Researcher: The target is a beta/gamma crystallin domain-containing protein from Streptomycetaceae, possibly just one domain of it.

Target sequence: MNQTSCTTGDLLHIWGHYTRPLISGPSGPFEFCAANAGTMGLGIGAWVDKISTGNNDIQMNDANGATVRISRWNIVTFPNQPPNIASIQIF

Starting nanobody: QVQLQESGGGLVQAGGSLRLSCAASGRTGQIVYMGWFRQAPGKEREFVTAIYFFVDLTNYADSVKGRFTISRDNAKNTAYLQMNSLKPEDTAVYYCAGEVFTYRGGPTFPDYWGQGTQVTVSS

Here is the predicted structure of the unmutated complex.
């Protein structure tokens, strides 16, 4: 799984935010795009607000070990209860 | 295990510049973020700056905004701190710290710390 520029179309595109004590790294919104099979860790305190899967079947693994699978060509938002995600996998 | 190694510290006159490096080695896996903390004698360790390796998210302590710039080279597992317009109050030991992704989830604070590099700014 490779981070890349958010150019559009077939990329996995994630909008989220970090909530952390200052000594654990910065807090604030983040956005990234990725492609190719593999797993990317987000570290602690990452909350996913919106995800666009593009041409990727994916799994989010939350901080407690639960999983959420989302098939390609889907856009999902989490306006009320963003999940706390430890890692994201592209199949 | 991951090892963090700082370099680039030294003695510089006020108004001068230094560039610190922090290189990660060992079983680095995926680096989530790296940053710097500093500690002057008799004071508590304080946050300076940090950068995430997969997103454009940085933060700076108010005391260094506009003077310090953090950057990264993901291929080298390295973060850099450019320190410009240095002041005597910037004198401290600068510690690199960071988080590396593991399958078990990370702690609420940096996983790994460097040994520190001395920065001394004379007037």
């Amino acid at each position: 799984m490779n981070q890349t520029s958010c150019t559009t179309g077939d990329l996995l595109h994630i909008w989220g935010h970090y909530t952390r004590p200052l000594i654990s790294g910065p807090s604030g919104p983040f956005e990234f795009c990725a492609a190719n099979a593999g797993t990317m860790g987000l570290g602690i305190g990452a909350w996913v607000d919106k995800i666009s899967t593009g041409n990727n079947d994916i799994q989010m693994n939350d901080a407690n070990g639960a999983t959420v699978r989302i098939s390609r060509w889907n856009i999902v938002t989490f306006p009320n209860q963003p999940p706390n995600i430890a890692s994201i996998q592209i199949f | 295990q991951v090892q963090l190694q700082e370099s680039g510290g030294g003695l510089v006159q006020a108004g001068g510049s230094l560039r610190l490096s922090c290189a990660a080695s060992g079983r680095t896996g995926q680096i989530v973020y790296m940053g710097w903390f500093r500690q002057a004698p008799g004071k508590e360790r304080e946050f300076v700056t940090a950068i995430y390796f997969f997103v454009d998210l940085t933060n700076y302590a108010d005391s260094v905004k506009g003077r310090f710039t953090i950057s990264r080279d993901n291929a080298k597992n390295t973060a850099y701190l450019q320190m410009n317009s240095l002041k005597p109050e910037d004198t401290a030991v600068y510690y690199c710290a960071g988080e590396v992704f593991t399958y078990r989830g990370g702690p609420t604070f940096p996983d790994y710390w460097g040994q520190g590099t001395q920065v001394t700014v004379s007037s």

Numbering runs sequentially along each chain, with no antibody scheme. Where is the site?

Modeller: It spans the target's strands and loops from Tyr18 to Phe32 and from Thr39 to Ile44, with Gln3, Ala86 and Ser87 nearby. Every structure and binding outcome here is predicted, not measured. Each variant is compared with the template, the best design so far.

Researcher: What does Q30T+G106L do, in CDR1 and CDR3?

Modeller: Computed binding goes down. The binder's Gln30 lies against target Met40 and hydrogen-bonds to the Gly41 backbone, while its Gly106 grazes target Ile44. Threonine may be too short for that bond, but the variant has no reliable pose, and either replacement could be responsible.

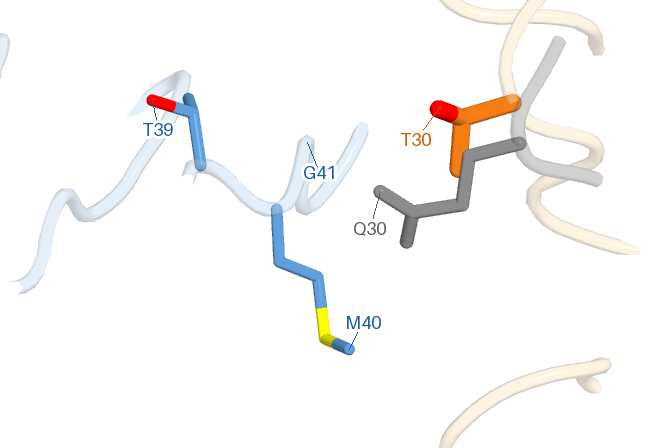
Q30T beside target Thr39, Met40 and Gly41, with the old side chain gray, the new one orange and target residues blue. Only one of the repeated predictions is pictured each time, with dashes for its possible hydrogen bonds; the text goes by what most predictions agree on, which may be fewer bonds.

Researcher: And Y33S+N59M, in CDR1 and CDR2?

Modeller: It is predicted to bind more weakly. The binder's Tyr33 covers target Arg20, Ser24 and Gly25 and bonds to the Ser24 backbone, and its Asn59 rests on target Pro26. Serine offers less surface and methionine needs more room, but the placement is too uncertain to say which matters.

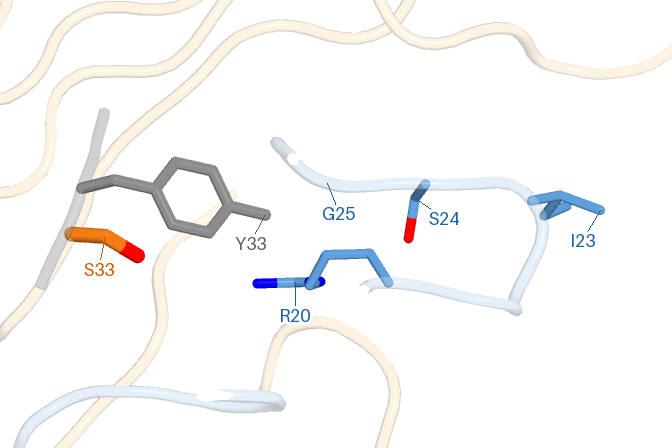
Y33S with target Arg20, Ile23, Ser24 and Gly25.

Researcher: What about N59S alone?

Modeller: Computed binding goes up, and this becomes the template. Serine rests on target Pro26 just as asparagine does. A smaller side chain may fit more comfortably beside the proline ring, though the contacts show no clear cause.

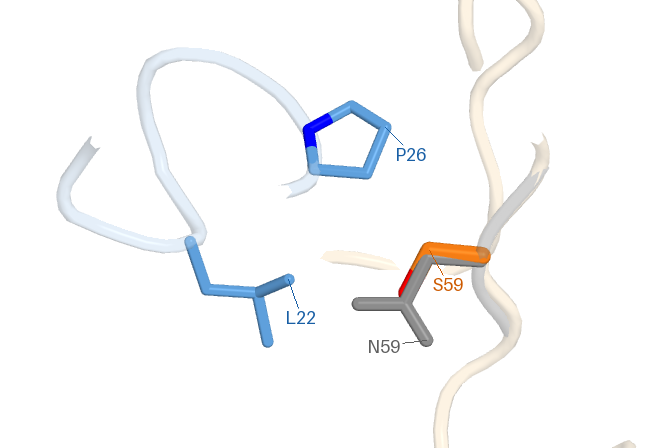
N59S near target Leu22 and Pro26.

Researcher: How does F54L fare in CDR2?

Modeller: The variant is predicted to bind more weakly, so phenylalanine stays. Its ring lies on target Met40, a favorable pairing of aromatic and sulfur-containing side chains. Leucine may not reproduce that fit in this template, and no dependable pose emerges.

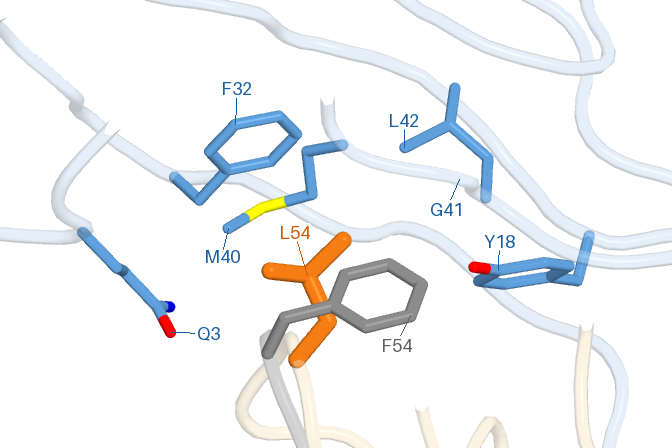
F54L among target Gln3, Tyr18, Phe32, Met40, Gly41 and Leu42.

Researcher: What happens with E99Y+P110I in CDR3?

Modeller: Computed binding drops. The binder's Glu99 forms a salt bridge with target Arg20, bonds to the Ile44 backbone and sits against Gly43 and Ile44. Its Pro110 only brushes target Ile23 and Ser24. Losing the negative charge is a plausible cause, though the replacements come together and the resulting pose is uncertain.

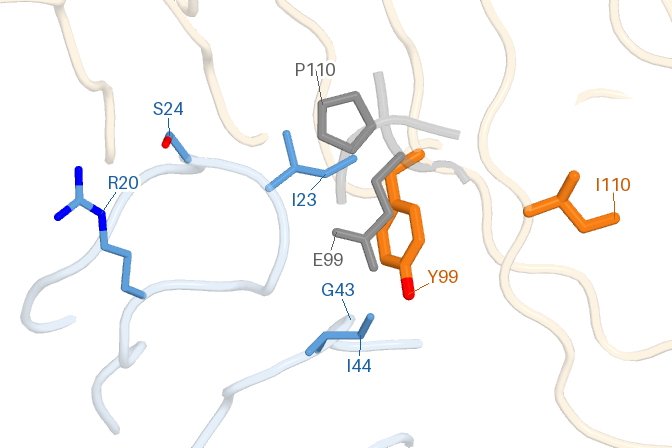
E99Y+P110I with target Arg20, Ile23, Ser24, Gly43 and Ile44.

Researcher: And E99N by itself?

Modeller: It is predicted to bind much more weakly, with no trustworthy placement. Asparagine can hydrogen-bond, but it is neutral and shorter than glutamate. This suggests that charge, reach or both are needed to engage target Arg20 and the Ile44 backbone together.

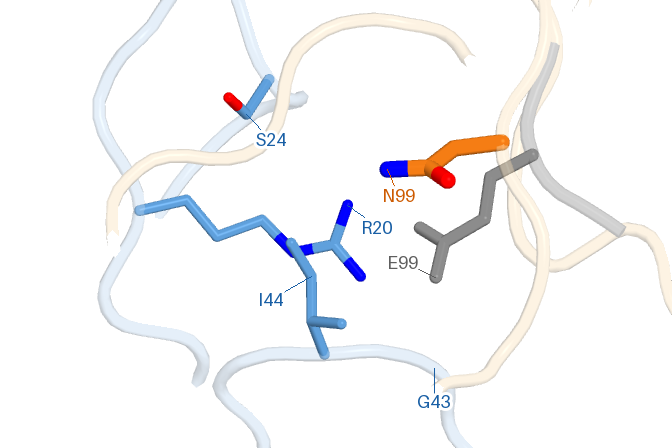
E99N laid onto the earlier design's pose, near target Arg20, Ser24, Gly43 and Ile44.

Researcher: What does P107F+P110Y do to CDR3?

Modeller: Computed binding rises, making this the template. The binder's Pro107 skims target Ile44, whereas Phe107 reaches Asn61 and Ser87. Tyr110 finds no lasting partner. Elsewhere, the binder's Phe109 gains target Gly41, Gly43 and Ala86, and its Val32 loses Leu42. Removing both prolines may let the loop settle differently, so neither replacement gets sole credit.

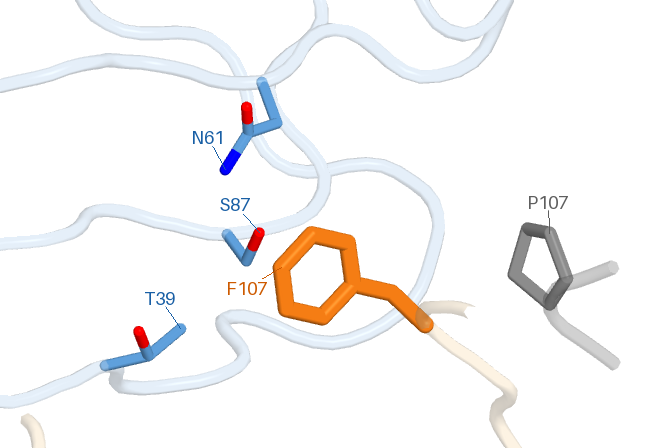
P107F, with the old binder laid onto the new pose, near target Thr39, Asn61 and Ser87.

Researcher: How about A50N+F54L+F107L, across CDR2 and CDR3?

Modeller: Computed binding falls sharply. In the template, Ala50 touches target Pro26, Phe54 meets target Phe32 and Met40, and Phe107 meets target Asn61 and Ser87. The variant shrinks both aromatic side chains and puts a larger polar one beside the proline. Without a credible pose, these effects cannot be separated.

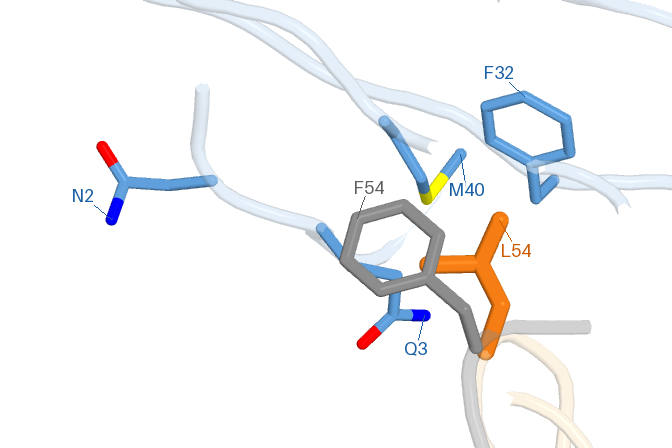
F54L laid onto the earlier design's pose, near target Asn2, Gln3, Phe32 and Met40.

Researcher: What about Y33V+Y52N, in CDR1 and CDR2?

Modeller: This is predicted to bind more tightly and takes over as the template. The binder's Tyr33 lies on target Ser24 and Gly25, bonding to the Gly25 backbone. Its Tyr52 lies on target Tyr18, Arg20 and Pro26, bonding to Arg20 and the Pro26 backbone. Valine and asparagine make only light contact there.

Meanwhile, binder Leu57 gains target Pro26 and Ser27, and framework Phe47 takes over target Ile23 from Phe37. Binder Ala50 eases off Pro26, and Val55 leaves target Phe32. Removing the rings may let this target loop seat better, despite the lost hydrogen bonds.

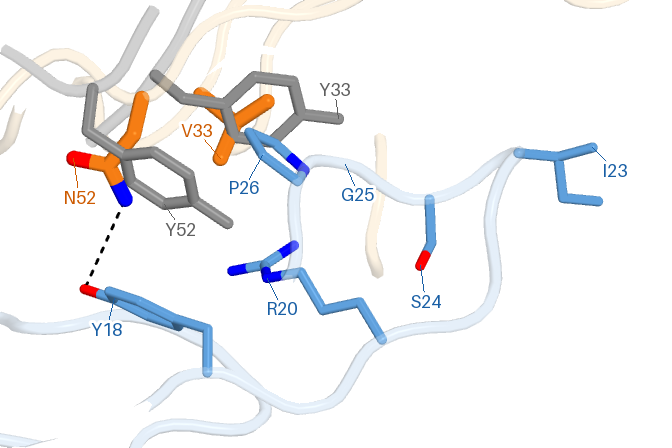
Y33V+Y52N with target Tyr18, Arg20, Ile23, Ser24, Gly25 and Pro26.

Researcher: And F101I+T108S in CDR3?

Modeller: Computed binding is about the same, and the template stays. Isoleucine keeps the phenylalanine's contact with target Gly41 but not Ser87, while serine grazes Ile44 as threonine does. The binder's Glu99 also stops packing against Ile44. Those lost contacts appear to matter little here.

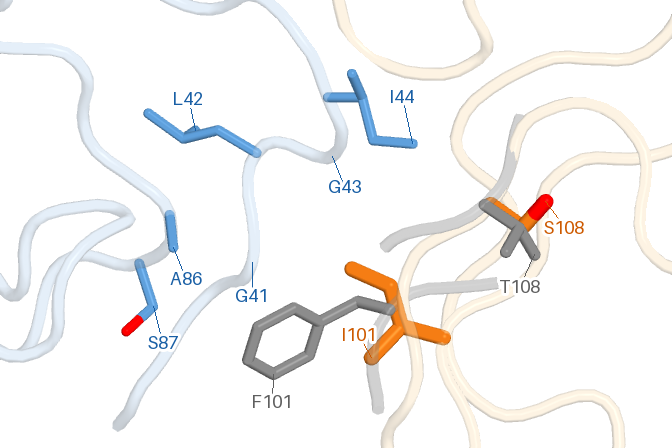
F101I+T108S with target Gly41, Leu42, Gly43, Ile44, Ala86 and Ser87.

Researcher: What does L57S do in CDR2?

Modeller: Predicted binding is far weaker. The binder's Leu57 nestles against target Tyr18, Pro26, Ser27 and Gly28, whereas the serine variant has no convincing pose. A small polar side chain probably cannot cover the tyrosine and proline rings as leucine does.

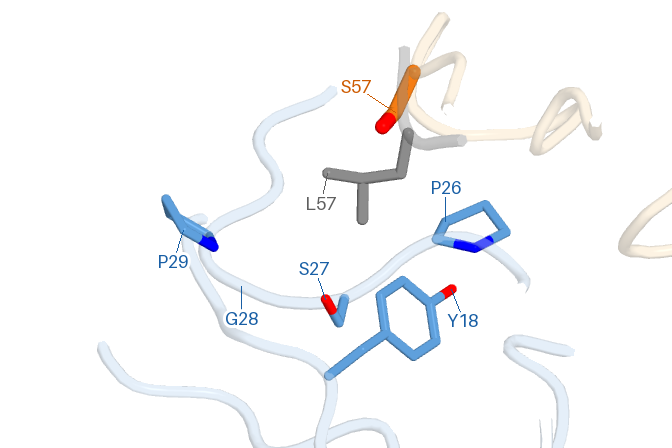
L57S beside target Tyr18, Pro26, Ser27, Gly28 and Pro29.

Researcher: How does V32L+A50L fare, in CDR1 and CDR2?

Modeller: Computed binding goes down a great deal. The binder's Val32 fits against target Leu42 and Gly43, and its Ala50 now just skims Gly25 and Pro26. Both replacements add bulk near the target backbone, so crowding is plausible, but no reliable structure shows where.

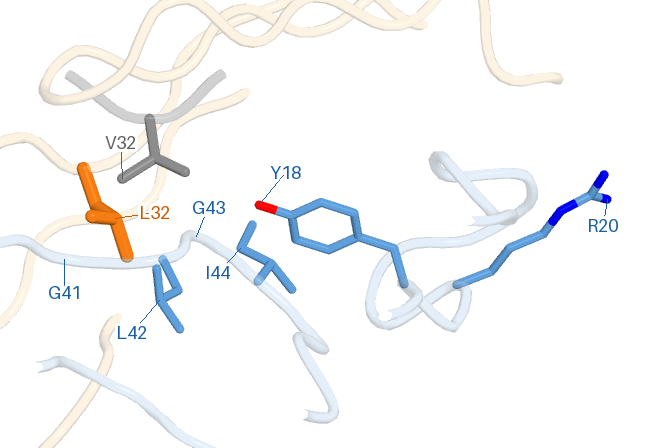
V32L with target Tyr18, Arg20, Gly41, Leu42, Gly43 and Ile44.

Researcher: What about N52D+T58S in CDR2?

Modeller: The pair is predicted to bind much more weakly, and its placement is uncertain. The binder's Asn52 lightly touches target Tyr18 and Pro26, and its Thr58 brushes Pro26. Such faint contacts do not explain the drop, although burying a charge beside those rings could be costly.

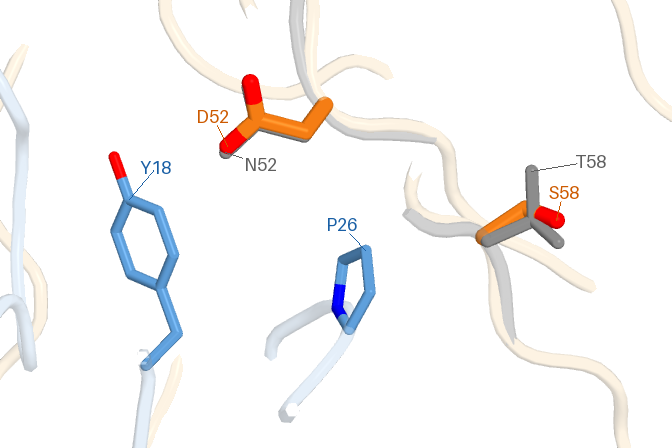
N52D+T58S laid onto the earlier design's pose, near target Tyr18 and Pro26.

Researcher: And F107G+F109Y in CDR3?

Modeller: Computed binding improves, and both replacements enter the template. Phe107, by now against target Ile44 and Ala86, gives way to a glycine that merely grazes Ile44, and the binder's Phe101 picks up Ala86. Tyr109 keeps the phenylalanine's contacts with target Pro21, Ser24 and Ile44 and adds Arg20. The gain could come from that longer reach, a more flexible loop, or both.

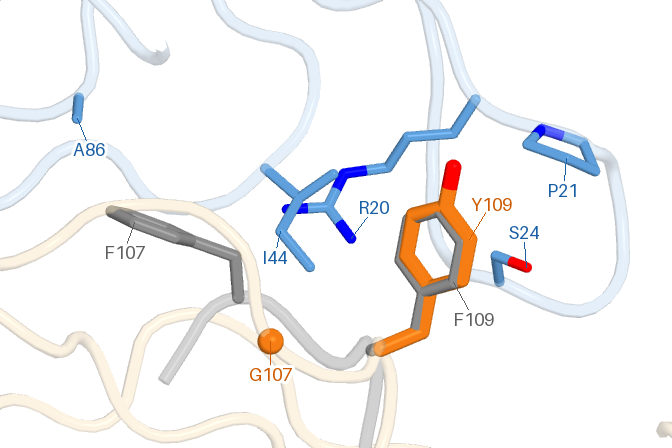
F107G+F109Y with target Arg20, Pro21, Ser24, Ile44 and Ala86.

Researcher: What happens with Q30E+Y109F, in CDR1 and CDR3?

Modeller: It is predicted to bind more weakly. The binder's Gln30 lies on target Met40 and bonds to the Thr39 and Gly41 backbones, but glutamate holds no steady contact. Phe109 touches the same target residues as Tyr109, Arg20 included. That points toward position 30, since glutamate cannot donate a hydrogen bond as glutamine can, though neither replacement is isolated.

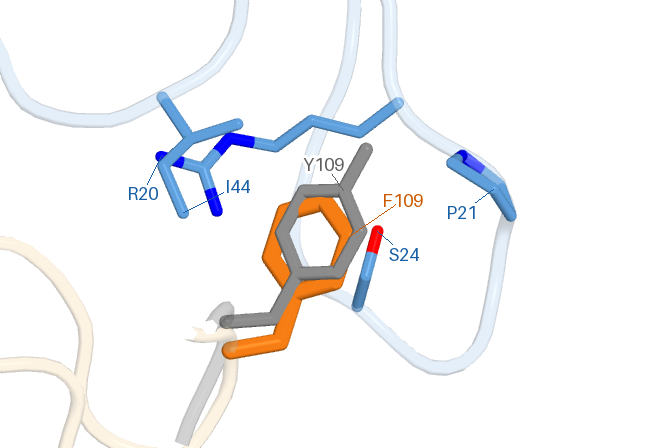
Y109F with target Arg20, Pro21, Ser24 and Ile44.

Researcher: How about Q30M+F54N+E99G, one in each CDR?

Modeller: Computed binding falls steeply, leaving no dependable pose. Methionine lacks the amide that Gln30 offers the target backbone, asparagine lacks the ring that Phe54 lays on target Met40, and glycine cannot pair with target Arg20. Given E99N, losing Glu99 could be enough, but the others may contribute.

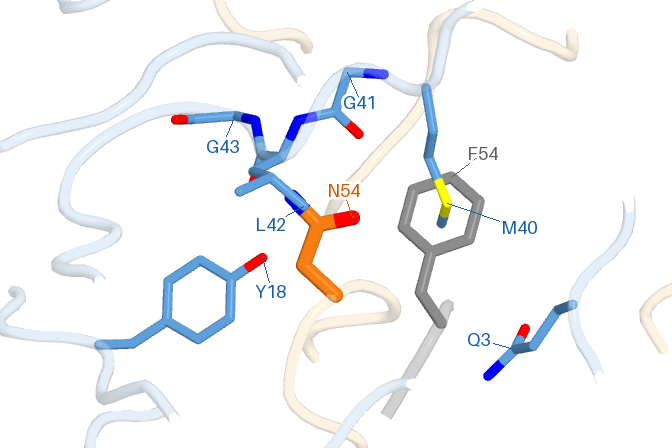
F54N laid onto the earlier design's pose, near target Gln3, Tyr18, Met40, Gly41, Leu42 and Gly43.

Researcher: What does F54L+G107N+Y110W do, across CDR2 and CDR3?

Modeller: The variant is predicted to bind more tightly and becomes the template. Leu54 keeps its backbone bond to target Gln3 and trades Met40 for Leu42. Asn107 sits more fully on target Ile44 than glycine does. Trp110, like Tyr110 in the preceding template, covers target Ile23 and Ser24 and bonds to the Ile23 backbone. The binder's Gln30 gains packing on target Gly41 but loses its Thr39 bond.

F54L alone lowers computed binding in an earlier template, so either its surroundings now suit it or the other replacements outweigh its cost.

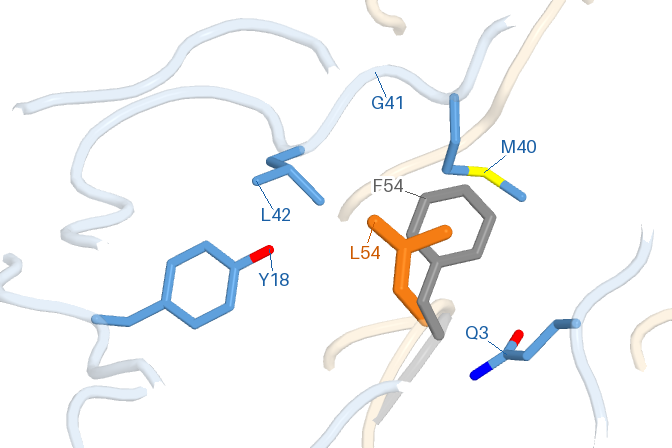
F54L among target Gln3, Tyr18, Met40, Gly41 and Leu42.

Researcher: And L57W+Y103F, in CDR2 and CDR3?

Modeller: Computed binding goes down sharply. Tryptophan keeps only target Pro26, giving up leucine's contacts with Tyr18, Ser27 and Gly28. Phe103 still touches target Thr39 but lacks the hydroxyl for tyrosine's bond to that backbone. The binder's Asn52 and Val55 also lose target Tyr18, and its Phe47 loses Leu22. The bulky ring may push CDR2 away, though the missing bond could matter too.

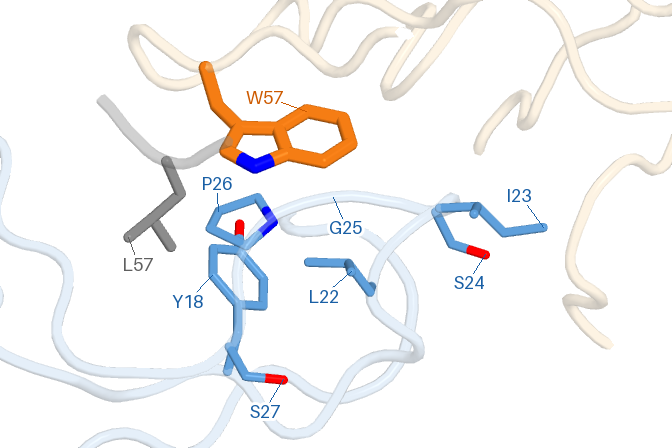
L57W with target Tyr18, Leu22, Ile23, Ser24, Gly25, Pro26 and Ser27.

Researcher: Which design comes out best overall?

Modeller: The one carrying Y33V+Y52N+F54L+N59S+P107N+F109Y+Y110W. It is predicted to bind far more tightly than the start, and its interface is modelled with confidence.

Final sequence: QVQLQESGGGLVQAGGSLRLSCAASGRTGQIVVMGWFRQAPGKEREFVTAINFLVDLTSYADSVKGRFTISRDNAKNTAYLQMNSLKPEDTAVYYCAGEVFTYRGGNTYWDYWGQGTQVTVSS

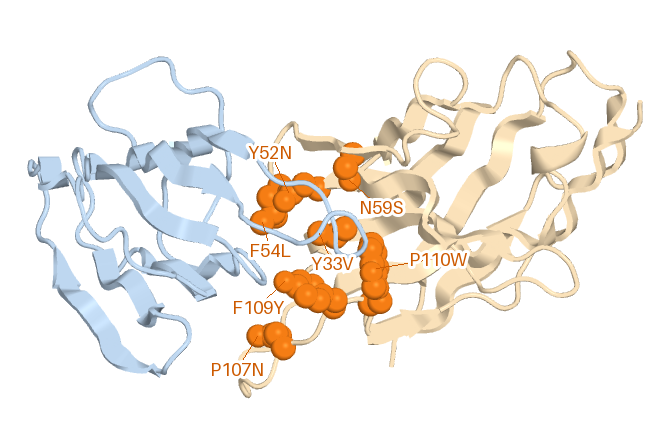
The whole final complex, with the target pale blue, the binder pale orange and side chains that differ from the start as orange spheres.

Researcher: What does this target want from a binder?

Modeller: The predictions favor glutamate at binder position 99, pairing with target Arg20, and leucine at 57, covering target Tyr18 and Pro26 through Gly28. Single replacements support these most directly. Serine is preferred to asparagine at 59.

Combined replacements give softer evidence. They favor glutamine at 30 and tyrosine at 103 for bonds to the backbone of target Gly41 and Thr39, compact side chains at 32 and 50, and valine at 33 together with asparagine at 52. Aromatic residues at 109 and 110 cover the target's Arg20 to Ser24 loop, with framework Phe47 against Leu22 and Ile23. Position 54 suits a hydrophobic residue chosen for its context, while 101 and 107 appear more tolerant.

The predictions argue against removing the charge at 99, making 57 tiny or very bulky, enlarging 32 and 50 together, or placing acidic side chains at 30 or 52.